# Engineering an Antibody Fv Against a Bacteroidota Response Regulator

The starting design is an antibody Fv modelled against a helix and the neighbouring loops of a putative two-component system response regulator from Bacteroidota.

Target sequence: MKNKYKIFGIDDEPSVLLIIQHYFKSKFDVKVFNKPADALANMQDGDLPDIIICDLNMPEISGAEFVGLVRSSGFFSSIPLIVLSATDSSEKKIDILNLGADDFMVKPFNPKELEARINSILRRTGKFAIESINE

Starting design: VH: QVQLVQSGAEVKKPGASVKVSCKASGYTFTRYGINWMRQAPGQGLEWMGWIVPRYGEATYADKFQGRVTFTLDTSISTAYMELSRLRSDDTAVYYCARMAFSPGRKSYWGQGTLVTVSS VL: DVVMTQSPLSLPVTLGQPASISCRSSQSLKDLLGLTFFHWYLQKPGQSPQLLIYLVSKRASGVPDRFSGSGSGTDFTLKISRVEAEDVGVYYCMQNQHIPRTFGQGTKLEIK

Predicted structure:
Amino acid sequence: MKNKYKIFGIDDEPSVLLIIQHYFKSKFDVKVFNKPADALANMQDGDLPDIIICDLNMPEISGAEFVGLVRSSGFFSSIPLIVLSATDSSEKKIDILNLGADDFMVKPFNPKELEARINSILRRTGKFAIESINE
Amino acid sequence: QVQLVQSGAEVKKPGASVKVSCKASGYTFTRYGINWMRQAPGQGLEWMGWIVPRYGEATYADKFQGRVTFTLDTSISTAYMELSRLRSDDTAVYYCARMAFSPGRKSYWGQGTLVTVSS
Amino acid sequence: DVVMTQSPLSLPVTLGQPASISCRSSQSLKDLLGLTFFHWYLQKPGQSPQLLIYLVSKRASGVPDRFSGSGSGTDFTLKISRVEAEDVGVYYCMQNQHIPRTFGQGTKLEIK
């Protein structure tokens, strides 16, 4: 009946992916990727999330580079993004937000706080979410 | 068992419009984008744009902007392409496709719809 | 728009012999994530196009291992190690890294 919002979680750390998947699976359609390239390939297929949760430090490409790639896309540029980081650096936070991330959160994170930030963003950008609210 | 089945061939005069349907079966329709391509007789493939059912938004190649409209009816898993102000050089076979470029996923194309535009 | 230029446009081949098709893009298809969104399609006579090779070098499901793809940047190649009768058709390269998605002109492979 109702369509769940879809989350893509991208992190090379399996324990973080498990936390995202386990915590959010009851309320969201969750898909996790240990490589940002696989997430991008799914998006190119037209399998698009309502929001991306992306780690800042990944082996092949940084979360900053991934944000830039998504935002420079002709089709994906408006997908909400939250970046996760192990460090609380004002300079990195500013850089990531200036590249177009919608929020920045420091690891280790509280899943309830992450959920609140996700919901706040989805309320503001609900025009990209497919939901039959009045039915 | 995934299938994309298109509406039949059409003959149109210049200035008219054509609407081609593409009915999907065998998968969750809202999960994948639908691409539209065309192929003029004896010519190559040309991408016209795509529509993503989850968002209900279409992206059009600039060449077709203003003349083509993609729509969906998710209740019957059907995509539509409407091309207006037809010209003789719009004569082509029109294809819908679910294109896939990720591991373990397949691409599926409709059988094609010939649209002939002649005076 | 990214222009995809194939060579040759016509490729007569003797059964059992190798074949090679080149495709050049007008813009670099950068490999930022270990992926290059460059693909090969085969359109057999009277059929819709079908995916042959995706992401430069990965064979689609059911595609024999005599087909291989390679390349980077602007230059890409499809090779068939031993051409069989079922390989007849028109081969298209395609990029979907940039919008609009664009195809090459096609290479018609025929048995001579």
């Amino acid at each position: 009946m109702k369509n769940k919002y879809k989350i893509f979680g991208i992190d090379d750390e399996p324990s973080v992916l498990l936390i995202i998947q386990h915590y959010f699976k009851s309320k969201f359609d969750v898909k996790v990727f240990n490589k940002p390239a696989d997430a991008l390939a799914n998006m190119q297929d037209g399998d698009l999330p309502d929001i991306i949760i992306c780690d800042l430090n990944m082996p092949e490409i940084s979360g900053a580079e991934f944000v830039g790639l998504v935002r420079s896309s002709g089709f994906f540029s408006s997908i909400p993004l939250i970046v996760l980081s192990a460090t609380d650096s004002s300079e990195k936070k500013i850089d990531i937000l200036n590249l177009g991330a919608d929020d920045f959160m420091v690891k280790p994170f509280n899943p309830k706080e992450l959920e609140a930030r996700i919901n706040s963003i989805l309320r503001r950008t609900g025009k990209f979410a497919i939901e039959s609210i009045n039915e | 068992q995934v299938q994309l089945v298109q509406s039949g061939a059409e003959v149109k005069k210049p200035g008219a419009s054509v609407k081609v349907s593409c009915k999907a079966s065998g998968y969750t329709f809202t999960r994948y984008g639908i691409n539209w391509m065309r192929q003029a007789p004896g010519q190559g493939l040309e991408w016209m744009g795509w529509i993503v059912p989850r968002y209900g938004e279409a992206t059009y190649a600039d060449k077709f902007q203003g003349r083509v409209t993609f729509t969906l009816d998710t209740s019957i898993s059907t995509a539509y392409m409407e091309l207006s102000r037809l010209r003789s050089d719009d004569t082509a076979v029109y294809y819908c496709a679910r294109m896939a470029f990720s591991p373990g996923r397949k691409s599926y194309w409709g059988q094609g719809t010939l649209v002939t535009v002649s005076s | 728009d990214v222009v995809m230029t194939q060579s040759p446009l016509s490729l007569p081949v003797t059964l059992g012999q190798p074949a090679s098709i080149s495709c050049r893009s007008s813009q670099s298809l950068k490999d930022l994530l270990g992926l290059t969104f460059f693909h090969w399609y085969l359109q057999k006579p009277g059929q819709s196009p079908q995916l042959l090779i995706y992401l430069v070098s990965k064979r689609a499901s059911g595609v024999p291992d005599r087909f291989s793809g390679s390349g980077s940047g602007t230059d890409f190649t499809l090779k068939i190690s031993r051409v069989e009768a079922e390989d007849v058709g028109v081969y298209y390269c395609m990029q979907n890294q940039h919008i609009p998605r664009t195809f090459g002109q096609g290479t018609k492979l025929e048995i001579k």

Antibody residues are marked HC (heavy chain) or LC (light chain), and numbering is sequential along each chain. The heavy chain gathers around target Asp45, forming hydrogen bonds through HC Gly33, Phe101 and Ser102 and a salt bridge through HC Arg105. The light chain rests LC Leu33 on a hydrophobic patch that includes target Leu40, Ile61, Phe66 and Leu69, while HC Trp50 and LC Ile99 meet target Phe75.

All structures and binding outcomes here are computational predictions, and none has been measured. Each mutant is made from the incumbent, the best design so far, and replaces it only by coming out ahead.

## 1. HC G33T

The HC G33T mutant, in CDR-H1, comes out behind in the prediction. HC Gly33 makes a backbone-to-backbone hydrogen bond with target Asp45, whereas the threonine mutant cannot be placed reliably on the target. A branched side chain may obstruct this close approach, although the uncertain structure cannot confirm it. Glycine stays.

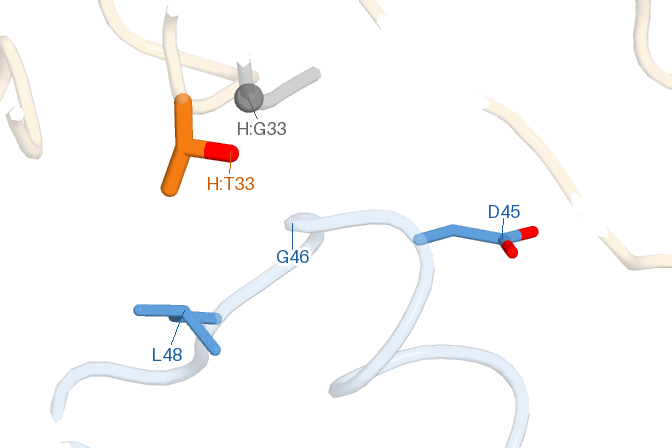
HC G33T is shown near target Asp45, Gly46 and Leu48, with the old residue in gray, the new one in orange and the target in blue. The close-ups each come from a single predicted structure, whose polar contacts are dashed; only those that persist from model to model count as bonds in the text.

## 2. LC L32S

Predicted affinity falls with LC L32S, in CDR-L1. The leucine grazes target Ile61 and Leu69, while serine only brushes target Glu65. Elsewhere, LC Phe37 loses its packing against target Ala41, and HC Phe101 gains packing against target Gln44. Leucine, which is retained, probably helps cover the rim of the hydrophobic patch.

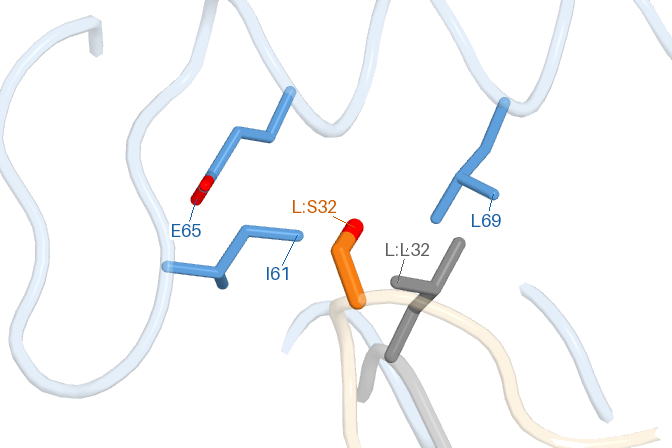
LC L32S is shown with target Ile61, Glu65 and Leu69.

## 3. LC I99P

The CDR-L3 mutation LC I99P leaves predicted affinity about the same. Proline lies against target Gly74 and Phe75 as isoleucine does, and HC Phe101 picks up contact with target Gln44. Either nonpolar side chain seems adequate for this surface. The incumbent keeps isoleucine.

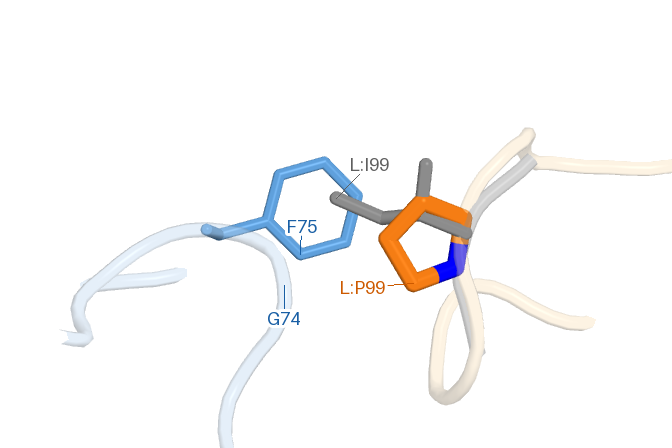
LC I99P is shown beside target Gly74 and Phe75.

## 4. LC R101I

LC R101I, also in CDR-L3, runs level with the incumbent in silico. Arginine donates a hydrogen bond to the backbone of target Gln44, and isoleucine makes no persistent target contact. The bond apparently contributes little overall, perhaps because it only repays the cost of drawing arginine out of water. The mutation is not carried forward.

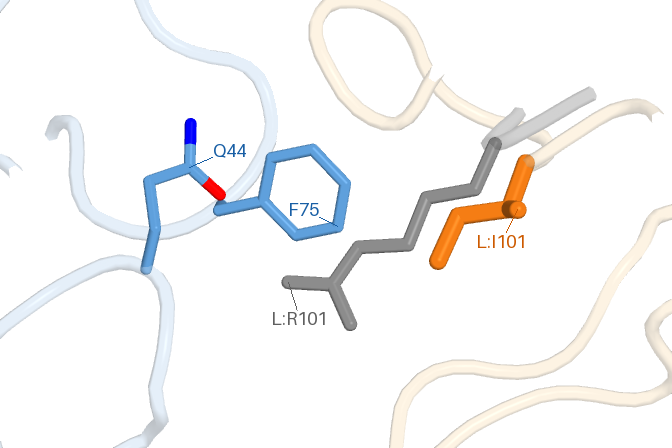
LC R101I is shown with target Gln44 and Phe75.

## 5. LC L33F

With LC L33F, in CDR-L1, the prediction is essentially unchanged. Both side chains contact target Leu40, Ile61, Phe66 and Leu69. The ring gives up target Pro36 and Ala37 and reaches target Glu65, while LC Leu32 settles against target Leu69. The patch appears to accept either hydrophobic shape, with no reward for extra size. Leucine remains.

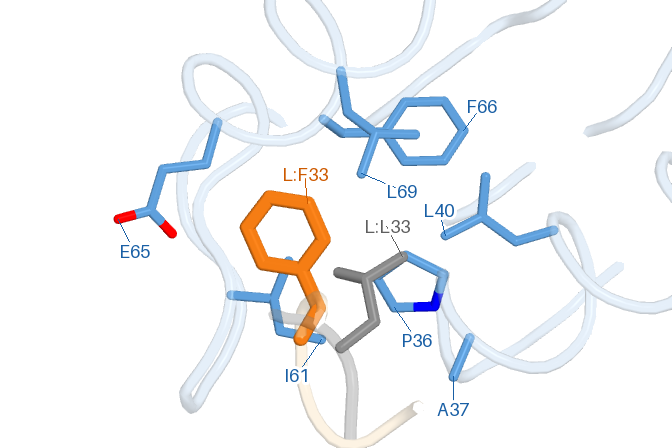
LC L33F is shown among target Pro36, Ala37, Leu40, Ile61, Glu65, Phe66 and Leu69.

## 6. HC S102H

The CDR-H3 mutant HC S102H underperforms in silico. Serine sits against target Ala41 and hydrogen-bonds to target Asp45. With histidine, no dependable arrangement of the complex emerges. A plausible reading is that a small hydroxyl fits beside the helix where an imidazole ring does not. Serine is kept.

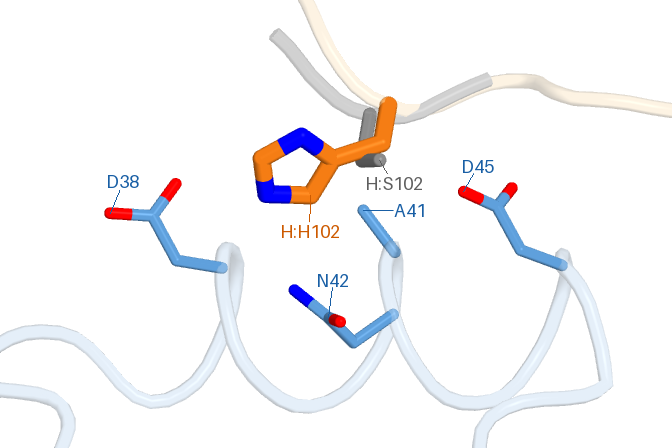
HC S102H is shown with target Asp38, Ala41, Asn42 and Asp45.

## 7. HC R31D

Predicted affinity rises with HC R31D, in CDR-H1. Arginine holds a positive charge close to target Lys6, whereas aspartate forms a salt bridge with that lysine. HC Ser102 also gains a backbone hydrogen bond to target Asp45. The new carboxylate lies near the negative target Asp47, but turning repulsion into attraction at Lys6 seems to outweigh that cost. This mutant becomes the incumbent.

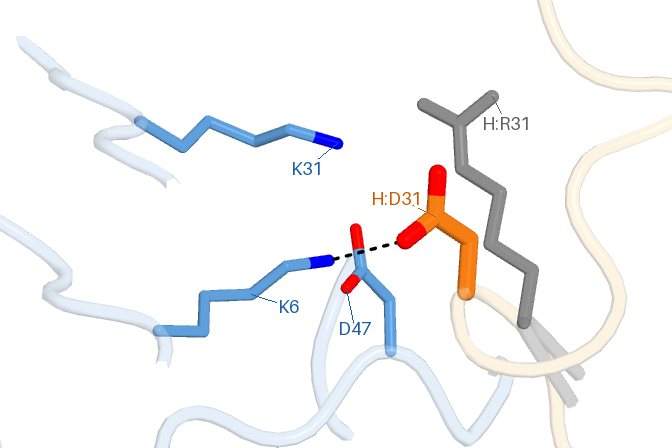
HC R31D is shown with target Lys6, Lys31 and Asp47.

## 8. LC N96S

LC N96S, in CDR-L3, comes out ahead in the prediction. Although the asparagine hydrogen-bonds to target Gln44 in the starting model, in the incumbent it only skims target Gln44 and Phe75, as does serine. The difference appears at LC Arg101, which gains a hydrogen bond to target Gln44. The smaller residue may therefore act indirectly, by making room for that bond. The mutation is carried forward alongside HC R31D.

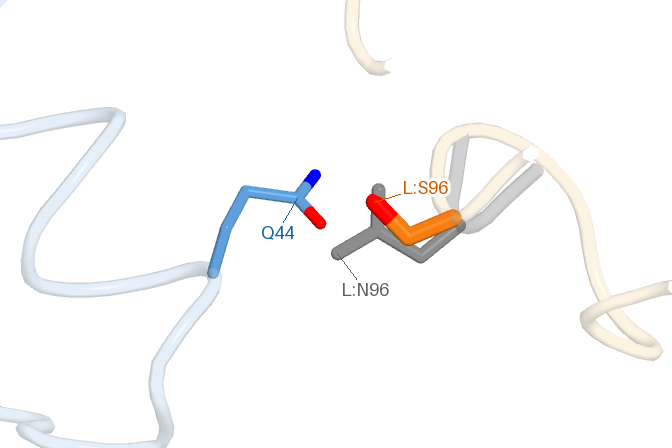
LC N96S is shown beside target Gln44.

## 9. HC Y55H

The CDR-H2 mutant HC Y55H outperforms the incumbent in silico. Histidine preserves tyrosine's packing against target Leu48 and its hydrogen bond to the backbone of target Pro49, and it adds a hydrogen bond to target Asp50. Meanwhile, HC Arg54 loses its salt bridge to that aspartate. The exchange appears favorable, perhaps because a compact ring with two nitrogens suits a site that is partly nonpolar and partly polar. Histidine joins the incumbent.

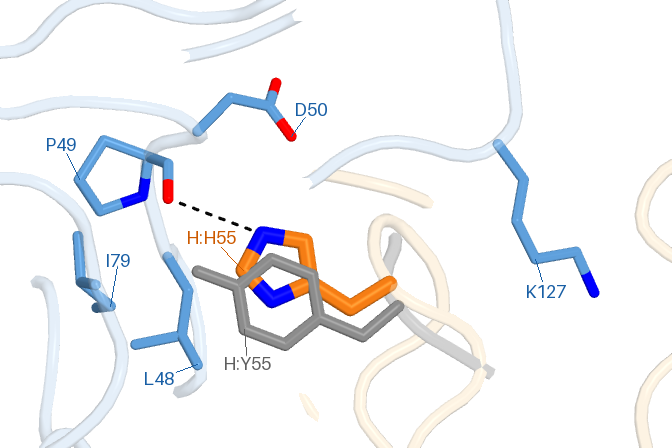
HC Y55H is shown with target Leu48, Pro49, Asp50, Ile79 and Lys127.

## 10. HC M99L

HC M99L, at the base of CDR-H3, makes no clear difference to predicted affinity. Methionine and leucine both have only marginal contact with target Asp45. Elsewhere, HC Asp31 comes near the like charge of target Asp29, without an evident net penalty. The two similarly sized hydrophobic residues seem interchangeable here, and methionine stays.

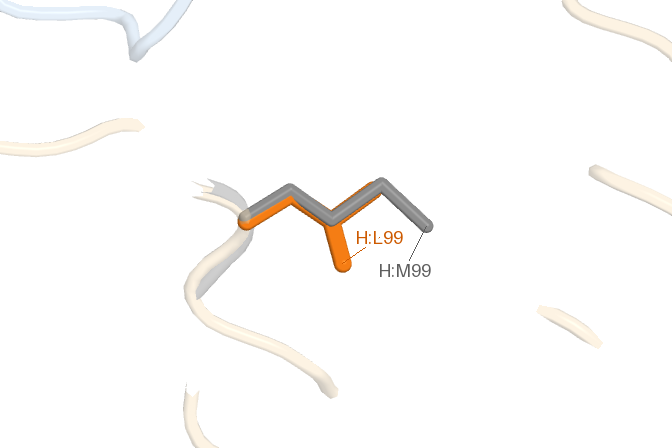
HC M99L is shown with no target residue close enough to draw.

## 11. HC A100G

The CDR-H3 mutation HC A100G lowers predicted affinity. Alanine scarcely reaches target Asp45, while glycine forms a backbone hydrogen bond to it. HC Gly33 also gains a backbone bond to target Gly46, HC Arg54 regains its salt bridge with target Asp50, and HC Asp31 approaches the like-charged target Asp29.

These mostly attractive contacts do not explain the result. Glycine may make the loop more flexible and so more costly to fix in place. Alanine is retained.

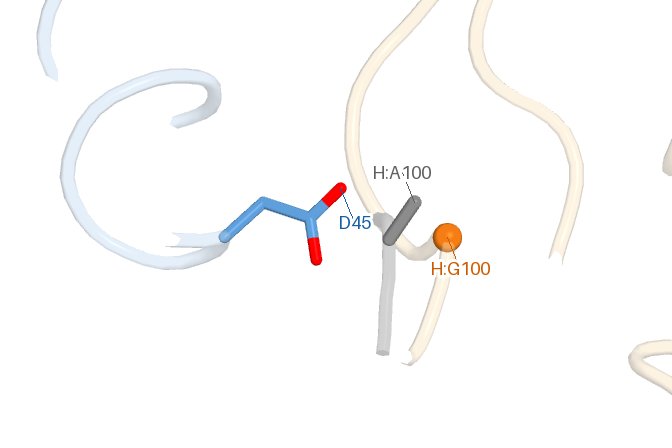
HC A100G is shown beside target Asp45.

## 12. HC R105K

HC R105K, in CDR-H3, roughly ties with the incumbent in the prediction. Arginine forms salt bridges with target Asp45 and Asp47, packs against the latter and hydrogen-bonds to target Asn42. Of these, lysine keeps only the hydrogen bond, and both residues lie near the positive target Lys31. The direct salt bridges thus seem dispensable, possibly because lysine still complements the acidic loop from a distance. Arginine stays.

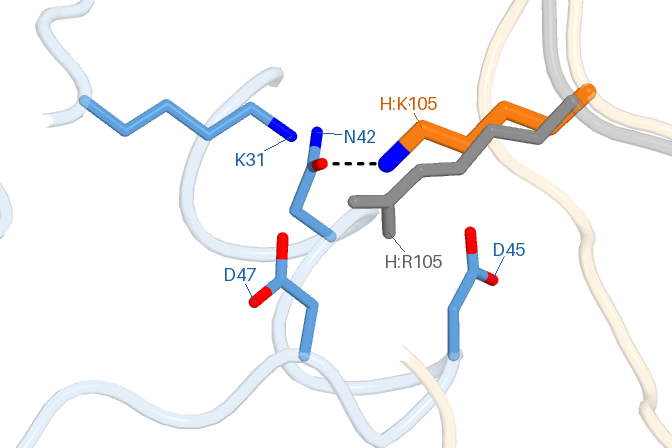
HC R105K is shown with target Lys31, Asn42, Asp45 and Asp47.

## 13. HC R105W

Predicted affinity falls steeply with HC R105W. Tryptophan holds no lasting contact with the target, and new packing of LC Leu32 against target Leu40 does not compensate. Since lysine also lacks the salt bridges, their loss alone is an unlikely cause. The missing positive charge, the lost bond to target Asn42 or the bulk of the indole could each contribute. The incumbent stands.

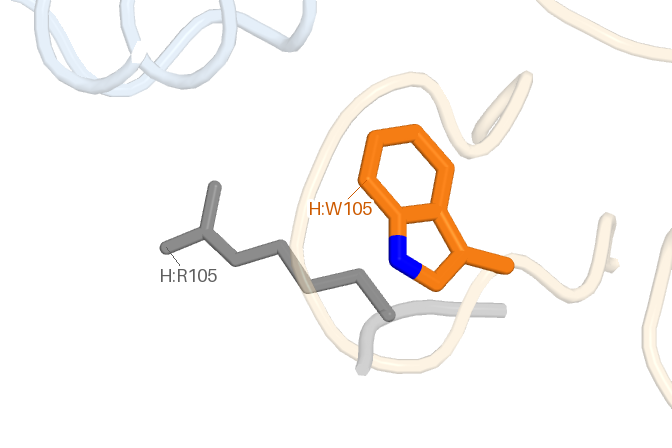
HC R105W is shown with the old binder laid onto the new pose and no target residue near enough to draw.

## 14. HC M99N

The HC M99N mutant comes out behind in the prediction. Asparagine, like methionine, only grazes target Asp45, so the contacts offer no explanation. Because leucine is tolerated, this position may need a nonpolar side chain to support CDR-H3 from within the antibody. Methionine is kept.

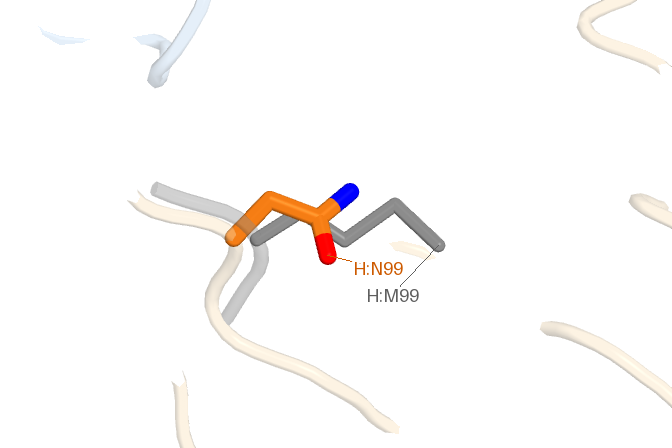
HC M99N is shown with no target residue within drawing range.

## The final design

The best design combines HC R31D, HC Y55H and LC N96S. It comes out far ahead of the starting design in the prediction, and its interface is modelled with confidence.

Final design: VH: QVQLVQSGAEVKKPGASVKVSCKASGYTFTDYGINWMRQAPGQGLEWMGWIVPRHGEATYADKFQGRVTFTLDTSISTAYMELSRLRSDDTAVYYCARMAFSPGRKSYWGQGTLVTVSS VL: DVVMTQSPLSLPVTLGQPASISCRSSQSLKDLLGLTFFHWYLQKPGQSPQLLIYLVSKRASGVPDRFSGSGSGTDFTLKISRVEAEDVGVYYCMQSQHIPRTFGQGTKLEIK

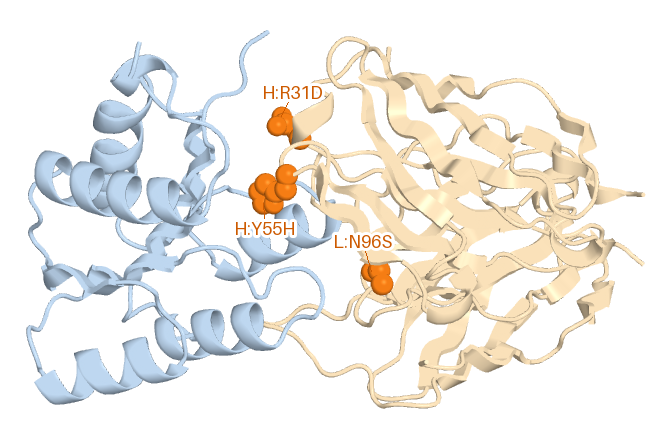
The whole final complex is shown with the target in pale blue, the binder in pale orange and the side chains changed by HC R31D, HC Y55H and LC N96S as orange spheres.

## What this target wants from a binder

The predictions favor a close polar fit around target Asp45, with small residues at HC Gly33 and Ser102 and a backbone hydrogen bond from HC Phe101. HC position 105 suits a long, positive side chain that reaches target Asn42. Nearby, the preferences are aspartate at HC 31, opposite target Lys6, and histidine at HC 55, against target Leu48, Pro49 and Asp50.

They also favor nonpolar cover. Leucine or phenylalanine serves at LC 33 on the hydrophobic patch, with leucine at LC 32 on its rim. Isoleucine or proline at LC 99 joins HC Trp50 on target Phe75. Near target Gln44, serine is preferred to asparagine at LC 96.

The changes to avoid, by these predictions, are tryptophan at HC 105 above all, added bulk at HC 33 or 102, a positive charge at HC 31, polar replacements at LC 32 or HC 99, and glycine at HC 100.